# Designing a minibinder against ThiS

ThiS is a small bacterial sulfur carrier protein that serves in thiamine biosynthesis. The site considered here combines short strands, neighbouring loops and the C-terminal tail, with nonpolar side chains lying among charged ones.

Target sequence: MTTRLDSPLPQSPALDGEREIRLNGAPHRIPPSVGTLLQLVESVGCDPRAVAVEVNGAIVRRANLALTAVGAGDSVEIVRFVQGG

The starting design is a helical minibinder of 92 residues: SKKEIFKMFKEFDKEFKEFEKGQKKKGIDVLSEDEKRQLRFFKKMINEIKKDPDKLDLVEDHEDILGEKFFKGMERKMKLFLKELKEKLKNQ

Predicted starting complex, target first:
């Protein structure tokens, strides 16, 4: 898995650049290509079927991840479930 | 079976509370930040289900078609997590 870097920053006037959210209690920058919670989950290397997602304290159903925008200042919790056998 | 689902969630709620009491009594904190997040999530989910299971739609339709219902899948996750909690408390 490749670590996401802040570089290169957007140079186009049509892009607002990266946004900052709180992810699991820490600042996290998201690139313009990450617009939905589903994309966010995938961008951090998580399997959407193996996590639960909360935004600003509210549980977001898995079916709604692709339909829910992530914006600057959002507080997102990605909850990884224990994997067992 | 709705009665069985509520009974199951009430039992997990009791078990999670007993774990928290055990930690407090021993004066220890055995959970990682990820595990604390998972515990908070399960407690939140249990409370929402108890209030109104129809409003908190935890069942994905395609999971019902292709696999286990959401509640059965969530039961498995809570059982596994509870097992881990008990192990950590015992081992300090």
């Amino acid at each position: 898995m490749t670590t996401r870097l802040d570089s290169p920053l957007p140079q186009s006037p049509a892009l607002d650049g990266e946004r900052e959210i709180r992810l699991n209690g820490a600042p996290h920058r998201i690139p313009p290509s990450v617009g939905t919670l589903l994309q966010l989950v995938e961008s951090v290397g998580c399997d959407p079927r193996a996590v639960a997602v909360e935004v600003n304290g509210a549980i977001v159903r898995r079916a709604n991840l692709a339909l829910t925008a992530v914006g600057a200042g959002d507080s997102v919790e990605i909850v990884r479930f224990v994997q067992g056998g | 079976s709705k009665k069985e689902i509520f009974k199951m969630f009430k039992e997990f709620d009791k078990e999670f509370k007993e774990f928290e009491k055990g930690q407090k009594k021993k004066g220890i904190d055995v959970l990682s930040e990820d595990e604390k997040r998972q515990l908070r999530f399960f407690k939140k989910m249990i409370n929402e289900i108890k209030k109104d299971p129809d409003k908190l739609d935890l069942v994905e339709d395609h999971e019902d078609i292709l696999g286990e219902k959401f509640f059965k899948g969530m039961e498995r996750k809570m059982k596994l997590f509870l097992k881990e909690l008990k192990e950590k408390l015992k081992n300090q």

All structures and effects described here come from computational prediction of the interface, not from experiment. Each mutant is made from, and compared with, the best design so far, called the reference. Replacements are always in the binder.

## I46V

Binder I46, in helix 2, makes no consistent contact with the target. Shortening it to valine is predicted to impair binding. V46 also stays clear of the target, but the binder repositions, and its Q38 loses a hydrogen bond to the backbone of target V82. The effect is probably indirect, perhaps through packing within the binder.

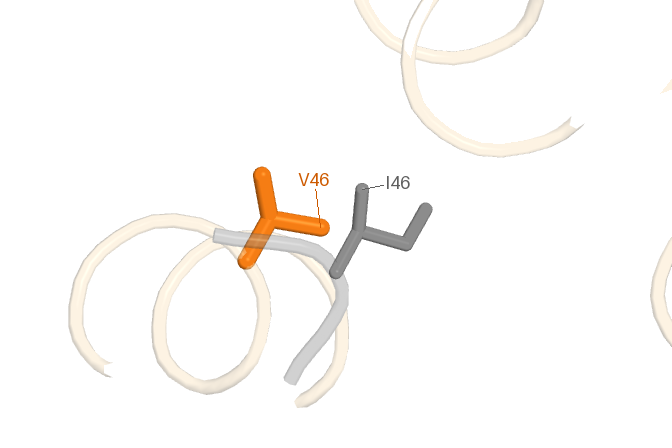
Close-up of I46V, with the old side chain gray and the new one orange; target residues, blue in these close-ups, are too distant to appear here. Each close-up shows one of several predicted models, with close polar atoms joined by dashes; the text goes by what most predictions agree on, which may be fewer bonds.

## K44Y and E63W

Binder K44, in helix 2, lies against target I59, forms a salt bridge with target E54 and hydrogen-bonds to the backbone of target G57. Binder E63, in helix 3, pairs with target R62. With aromatic residues at both positions, the predicted effect is strongly negative. No reliable binding arrangement emerges. Added bulk and the loss of charge pairing are plausible causes, but the two replacements cannot be judged separately.

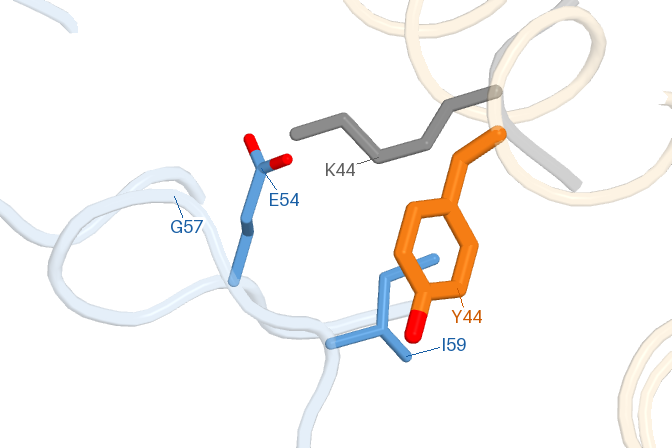
Close-up of K44Y with target E54, G57 and I59.

## K10L and M45L

Binder K10, in helix 1, has no regular target partner, while M45, in helix 2, grazes target I59. Leucine at both positions is predicted to improve binding, and this mutant becomes the reference.

The two positions touch the target no more than before, but the binder settles differently. The backbone of its D61 gains a hydrogen bond to target R62 and its I65 meets target A52, while its F42 and M74 leave target F81. Leucine favors helices and may steady the fold, though neither replacement can be credited alone.

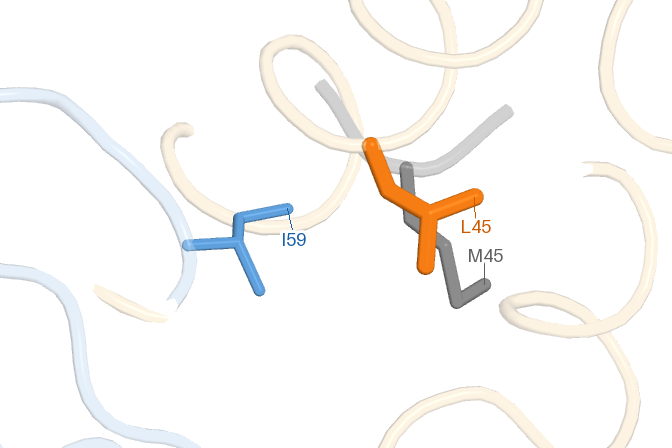
Close-up of M45L with target I59.

## R40K and D57M

Binder R40, in helix 2, brushes target E77, and binder D57, in helix 3, forms a salt bridge with target R61. Replacing both leaves predicted binding about the same, so the reference stays. K40 loses touch with the target, and M57 holds target R61 through a backbone hydrogen bond instead. New contacts in the shifted complex, such as binder F42 with target F81, may offset the lost charge pair.

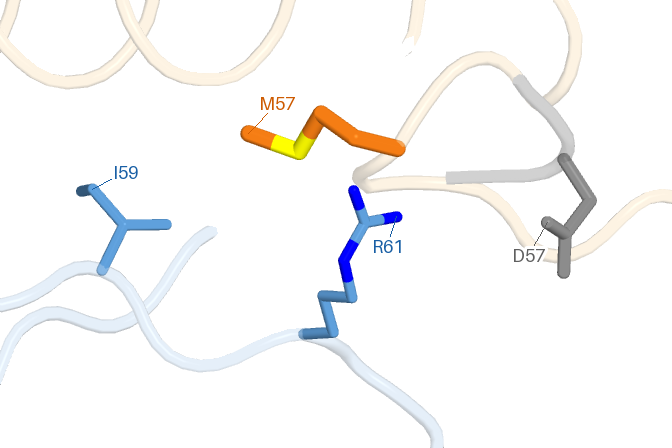
Close-up of D57M with target I59 and R61, the old binder superimposed on the new pose.

## D34M

Binder D34, in helix 2, rests against target V82. The predicted effect of methionine here is positive, and the replacement is carried forward with K10L and M45L. M34 itself only skims target R80, but binder E48 gains a hydrogen bond to the backbone of target I59, and binder D61 closes against target R62. Removing a carboxylate from beside a nonpolar valine may let the whole interface seat better.

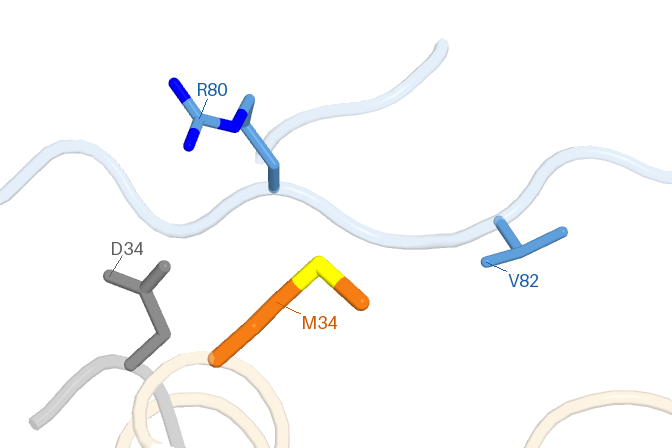
Close-up of D34M with target R80 and V82.

## D64E and L66I

Binder D64, in helix 3, forms a salt bridge with target R62, and L66, in the following loop, contacts target F81. These conservative replacements have a roughly neutral predicted effect and are not kept. I66 still meets target F81, whereas E64 only brushes target R62, Q83 and G84. Gains, including binder I65 against target V51, appear to balance the weakened charge pair and the loss of binder E48's hold on target I59.

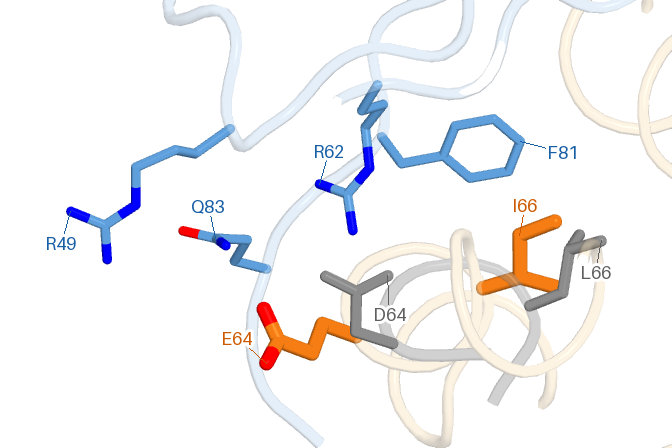
Close-up of D64E and L66I with target R49, R62, F81 and Q83.

## F70Y

Binder F70, in helix 4, sits against target F81. Adding a hydroxyl group is predicted to impair binding severely. Y70 leaves target F81 and makes only slight contact with target I59. The binder moves, losing hydrogen bonds from its Q38 and E48 to the backbone of target R80 and I59, respectively. A polar group is probably hard to accommodate in this nonpolar patch.

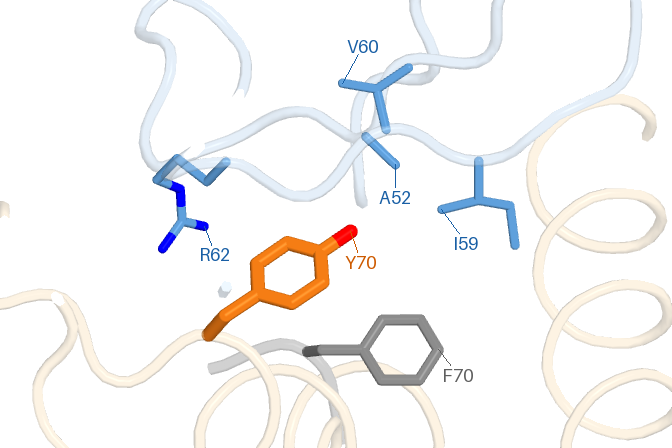
Close-up of F70Y with target A52, I59, V60 and R62, the old binder superimposed on the new pose.

## D64S and L66E

In the reference, binder D64 pairs with target R62 and binder L66 lies on target F81. Serine and glutamate here have a large negative predicted effect. S64 has no lasting partner, E66 lies against target R49 instead, and binder Q38 loses target R80 and F81 as the complex rearranges. Since the E64 and I66 pair is tolerated, the likely cause is the missing acid at 64, the new charge at 66, or both.

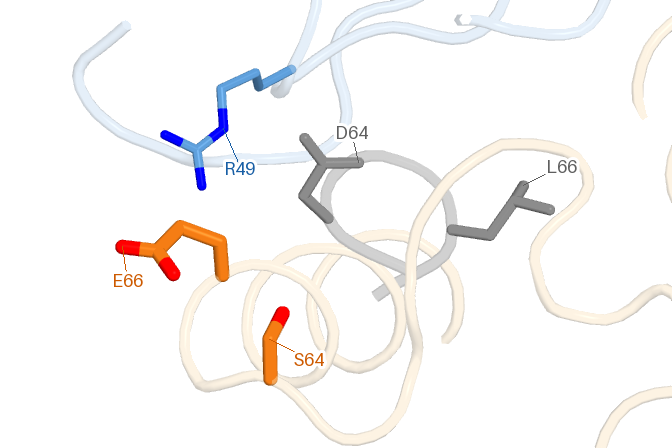
Close-up of D64S and L66E with target R49, the old binder superimposed on the new pose.

## L45F and D61H

Binder L45 contacts target I59. Binder D61, in helix 3, nestles against target R61 and R62 and shares backbone hydrogen bonds with the latter. This double replacement is predicted to impair binding greatly. F45 still reaches target I59, but H61 disengages, and the salt bridge from binder D57 to target R61 disappears as the binder moves. A small acid plausibly suits the arginines better than histidine, although the larger ring at 45 may share the blame.

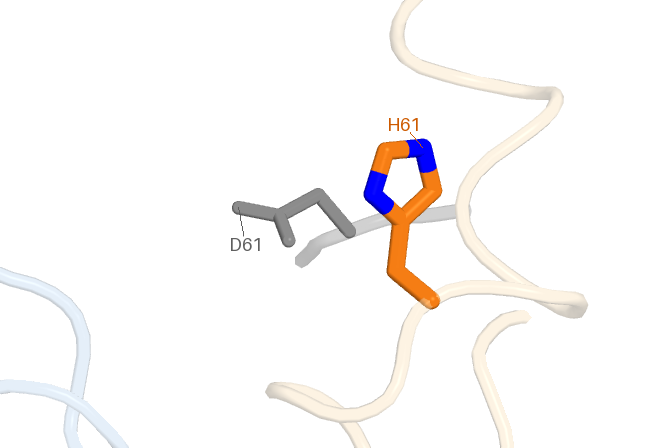
Close-up of D61H, the old binder superimposed on the new pose, with no target residue near enough to be drawn.

## K44W and K55E

Binder K44 lies along target E54 and I59 and bonds to the backbone of target G57, while K55, in a binder loop, grazes target R61. For tryptophan and glutamate together, the predicted effect is sharply negative, and the complex cannot be modelled with confidence. The resemblance to the K44Y mutant suggests that large rings fit poorly at 44, though each comes with a second replacement.

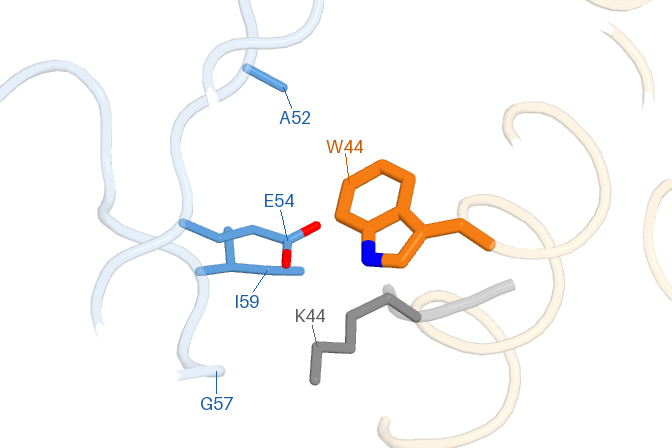
Close-up of K44W with target A52, E54, G57 and I59, the mutant superimposed on the earlier design's pose.

## K44A

Here binder K44, with its contacts to target E54, G57 and I59, is trimmed to alanine. Predicted binding is essentially unchanged, and the reference stands. A44 makes only faint contact with target E54 and I59, and the hydrogen bond is gone. The lysine thus seems dispensable, so its loss alone is unlikely to explain the outcomes with aromatic residues.

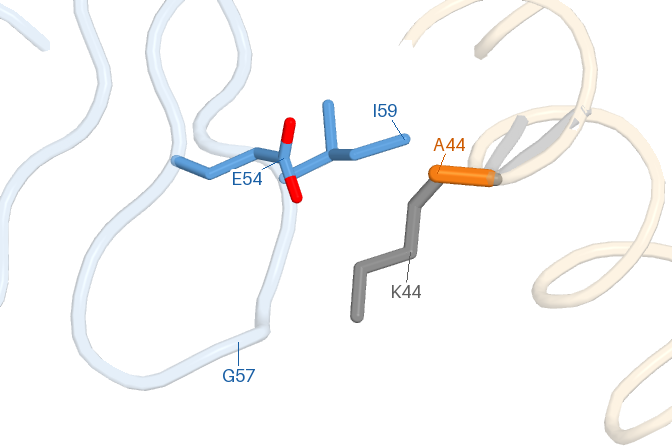
Close-up of K44A with target E54, G57 and I59.

## L45W and E48Q

Binder L45 and E48, a turn apart in helix 2, both touch target I59, and E48 also hydrogen-bonds to its backbone. Replacing the pair is predicted to impair binding markedly. W45 retains the contact, and Q48 even extends to target G57 and A58, but binder K44 and L58 lose target I59. Tryptophan may crowd its neighbours, or the lost charge may matter. More contacts at a replaced residue do not guarantee a better interface.

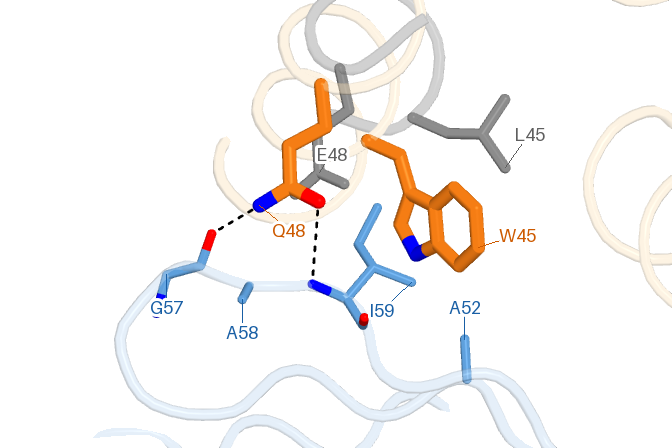
Close-up of E48Q and L45W with target A52, G57, A58 and I59.

## Q38L and K44L

Binder Q38, in helix 2, hydrogen-bonds to the backbone of target R80 and leans on target F81, while binder K44 spans target E54, G57 and I59. With leucine at both, the predicted effect is negative. L44 keeps the same neighbours and L38 touches target V79 and F81, but neither side chain can hydrogen-bond. Binder D61 also loses contacts with target R61 and R62. Because alanine is tolerated at 44, suspicion falls mainly on position 38.

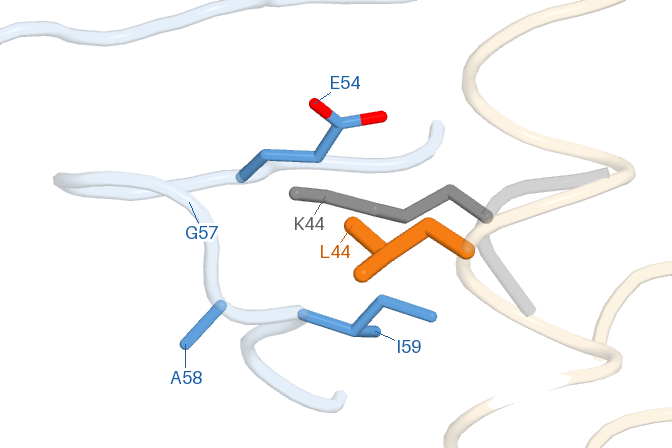
Close-up of K44L with target E54, G57, A58 and I59.

## L45M

Binder L45, which rests on target I59, is returned to the original methionine. The predicted effect is negligible, and leucine is retained. M45 keeps the contact, and binder H62 gains one with target A52. Either medium-sized nonpolar residue seems to serve, which hints that the earlier gain owed something to K10L, although the background now includes D34M.

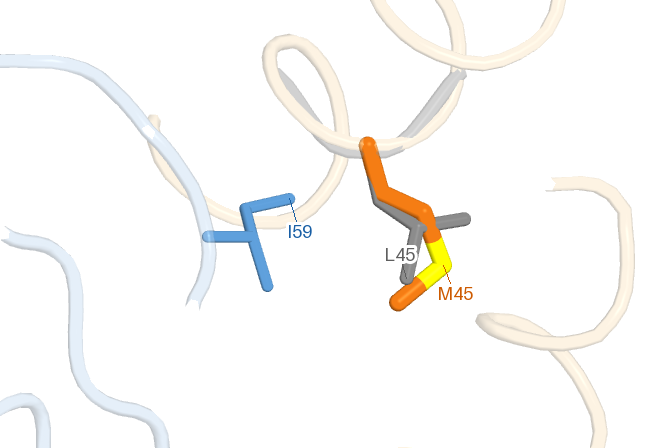
Close-up of L45M with target I59.

## Q38G

This mutant removes only the binder Q38 side chain, which engages the backbone of target R80 and the ring of target F81. Glycine is predicted to impair binding substantially. G38 makes no persistent contact, and binder K69 lets go of target Q83 and G84. The glutamine probably helps position the strand leading into the target's tail, and glycine may also loosen helix 2.

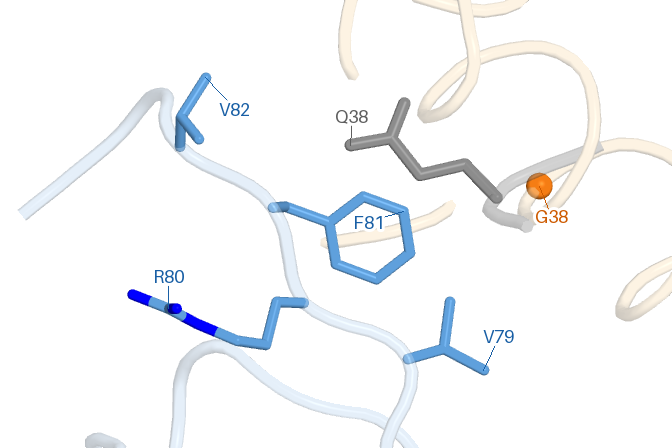
Close-up of Q38G with target V79, R80, F81 and V82.

## Q38L and K44R

Binder Q38, the partner of target R80 and F81, becomes leucine, and binder K44, beside target E54, G57 and I59, becomes arginine. The predicted effect is negative. R44 forms a salt bridge with target E54, but L38 again offers only nonpolar contact with target V79 and F81, and binder F41 loses target F81. Both Q38L mutants fall behind despite different residues at 44, so the missing backbone hydrogen bond is the likeliest common cause.

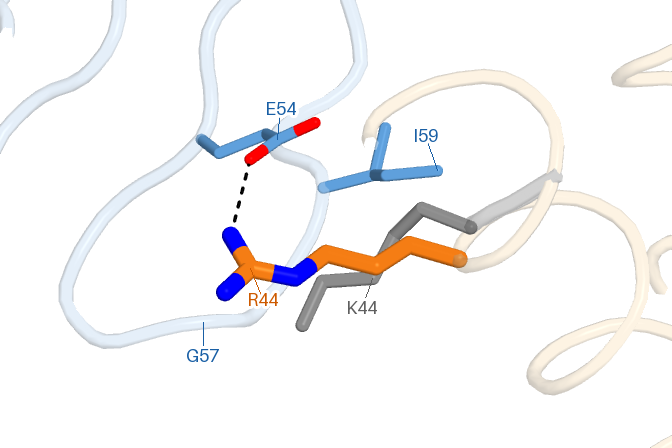
Close-up of K44R with target E54, G57 and I59.

## The resulting design

The best design carries K10L, D34M and M45L. Its interface is confidently modelled, and it is predicted to bind much better than the starting design.

Final sequence: SKKEIFKMFLEFDKEFKEFEKGQKKKGIDVLSEMEKRQLRFFKKLINEIKKDPDKLDLVEDHEDILGEKFFKGMERKMKLFLKELKEKLKNQ

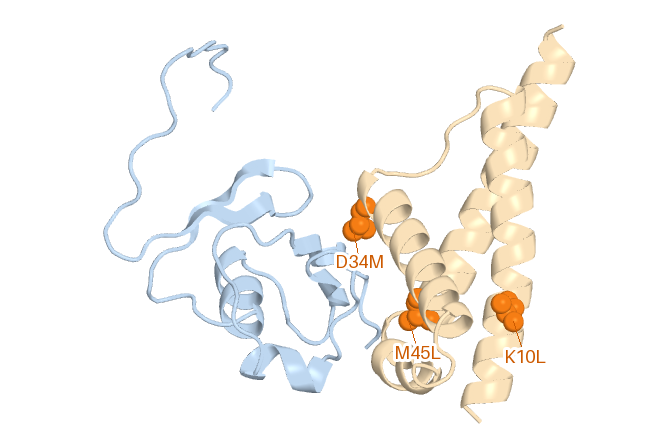
The whole final complex, with the target pale blue, the binder pale orange and the side chains that differ from the start as orange spheres.

## What ThiS asks of a binder

The predictions favor nonpolar cover over target A52, I59 and F81. Binder F41 spans all three, L45 and L58 adjoin target I59, and I65, L66 and F70 surround target F81. Position 70 prefers phenylalanine to tyrosine, position 45 accepts leucine or methionine, and position 34 does better with methionine than aspartate.

Around this patch, the predictions favor hydrogen bonds to the target's backbone, especially from binder Q38 to target R80, with binder E48 and K69 reaching target I59 and Q83. The acidic binder residues D57, D61 and D64 complement target R61 and R62, although the salt bridge from D57 appears expendable.

The clearest replacements to avoid are glycine at binder 38, tyrosine at 70 and, away from the interface, valine at 46. Paired replacements also caution against leucine at 38, large rings at 44 or 45, loss of the acid at 61 or 64, and a charge at 66.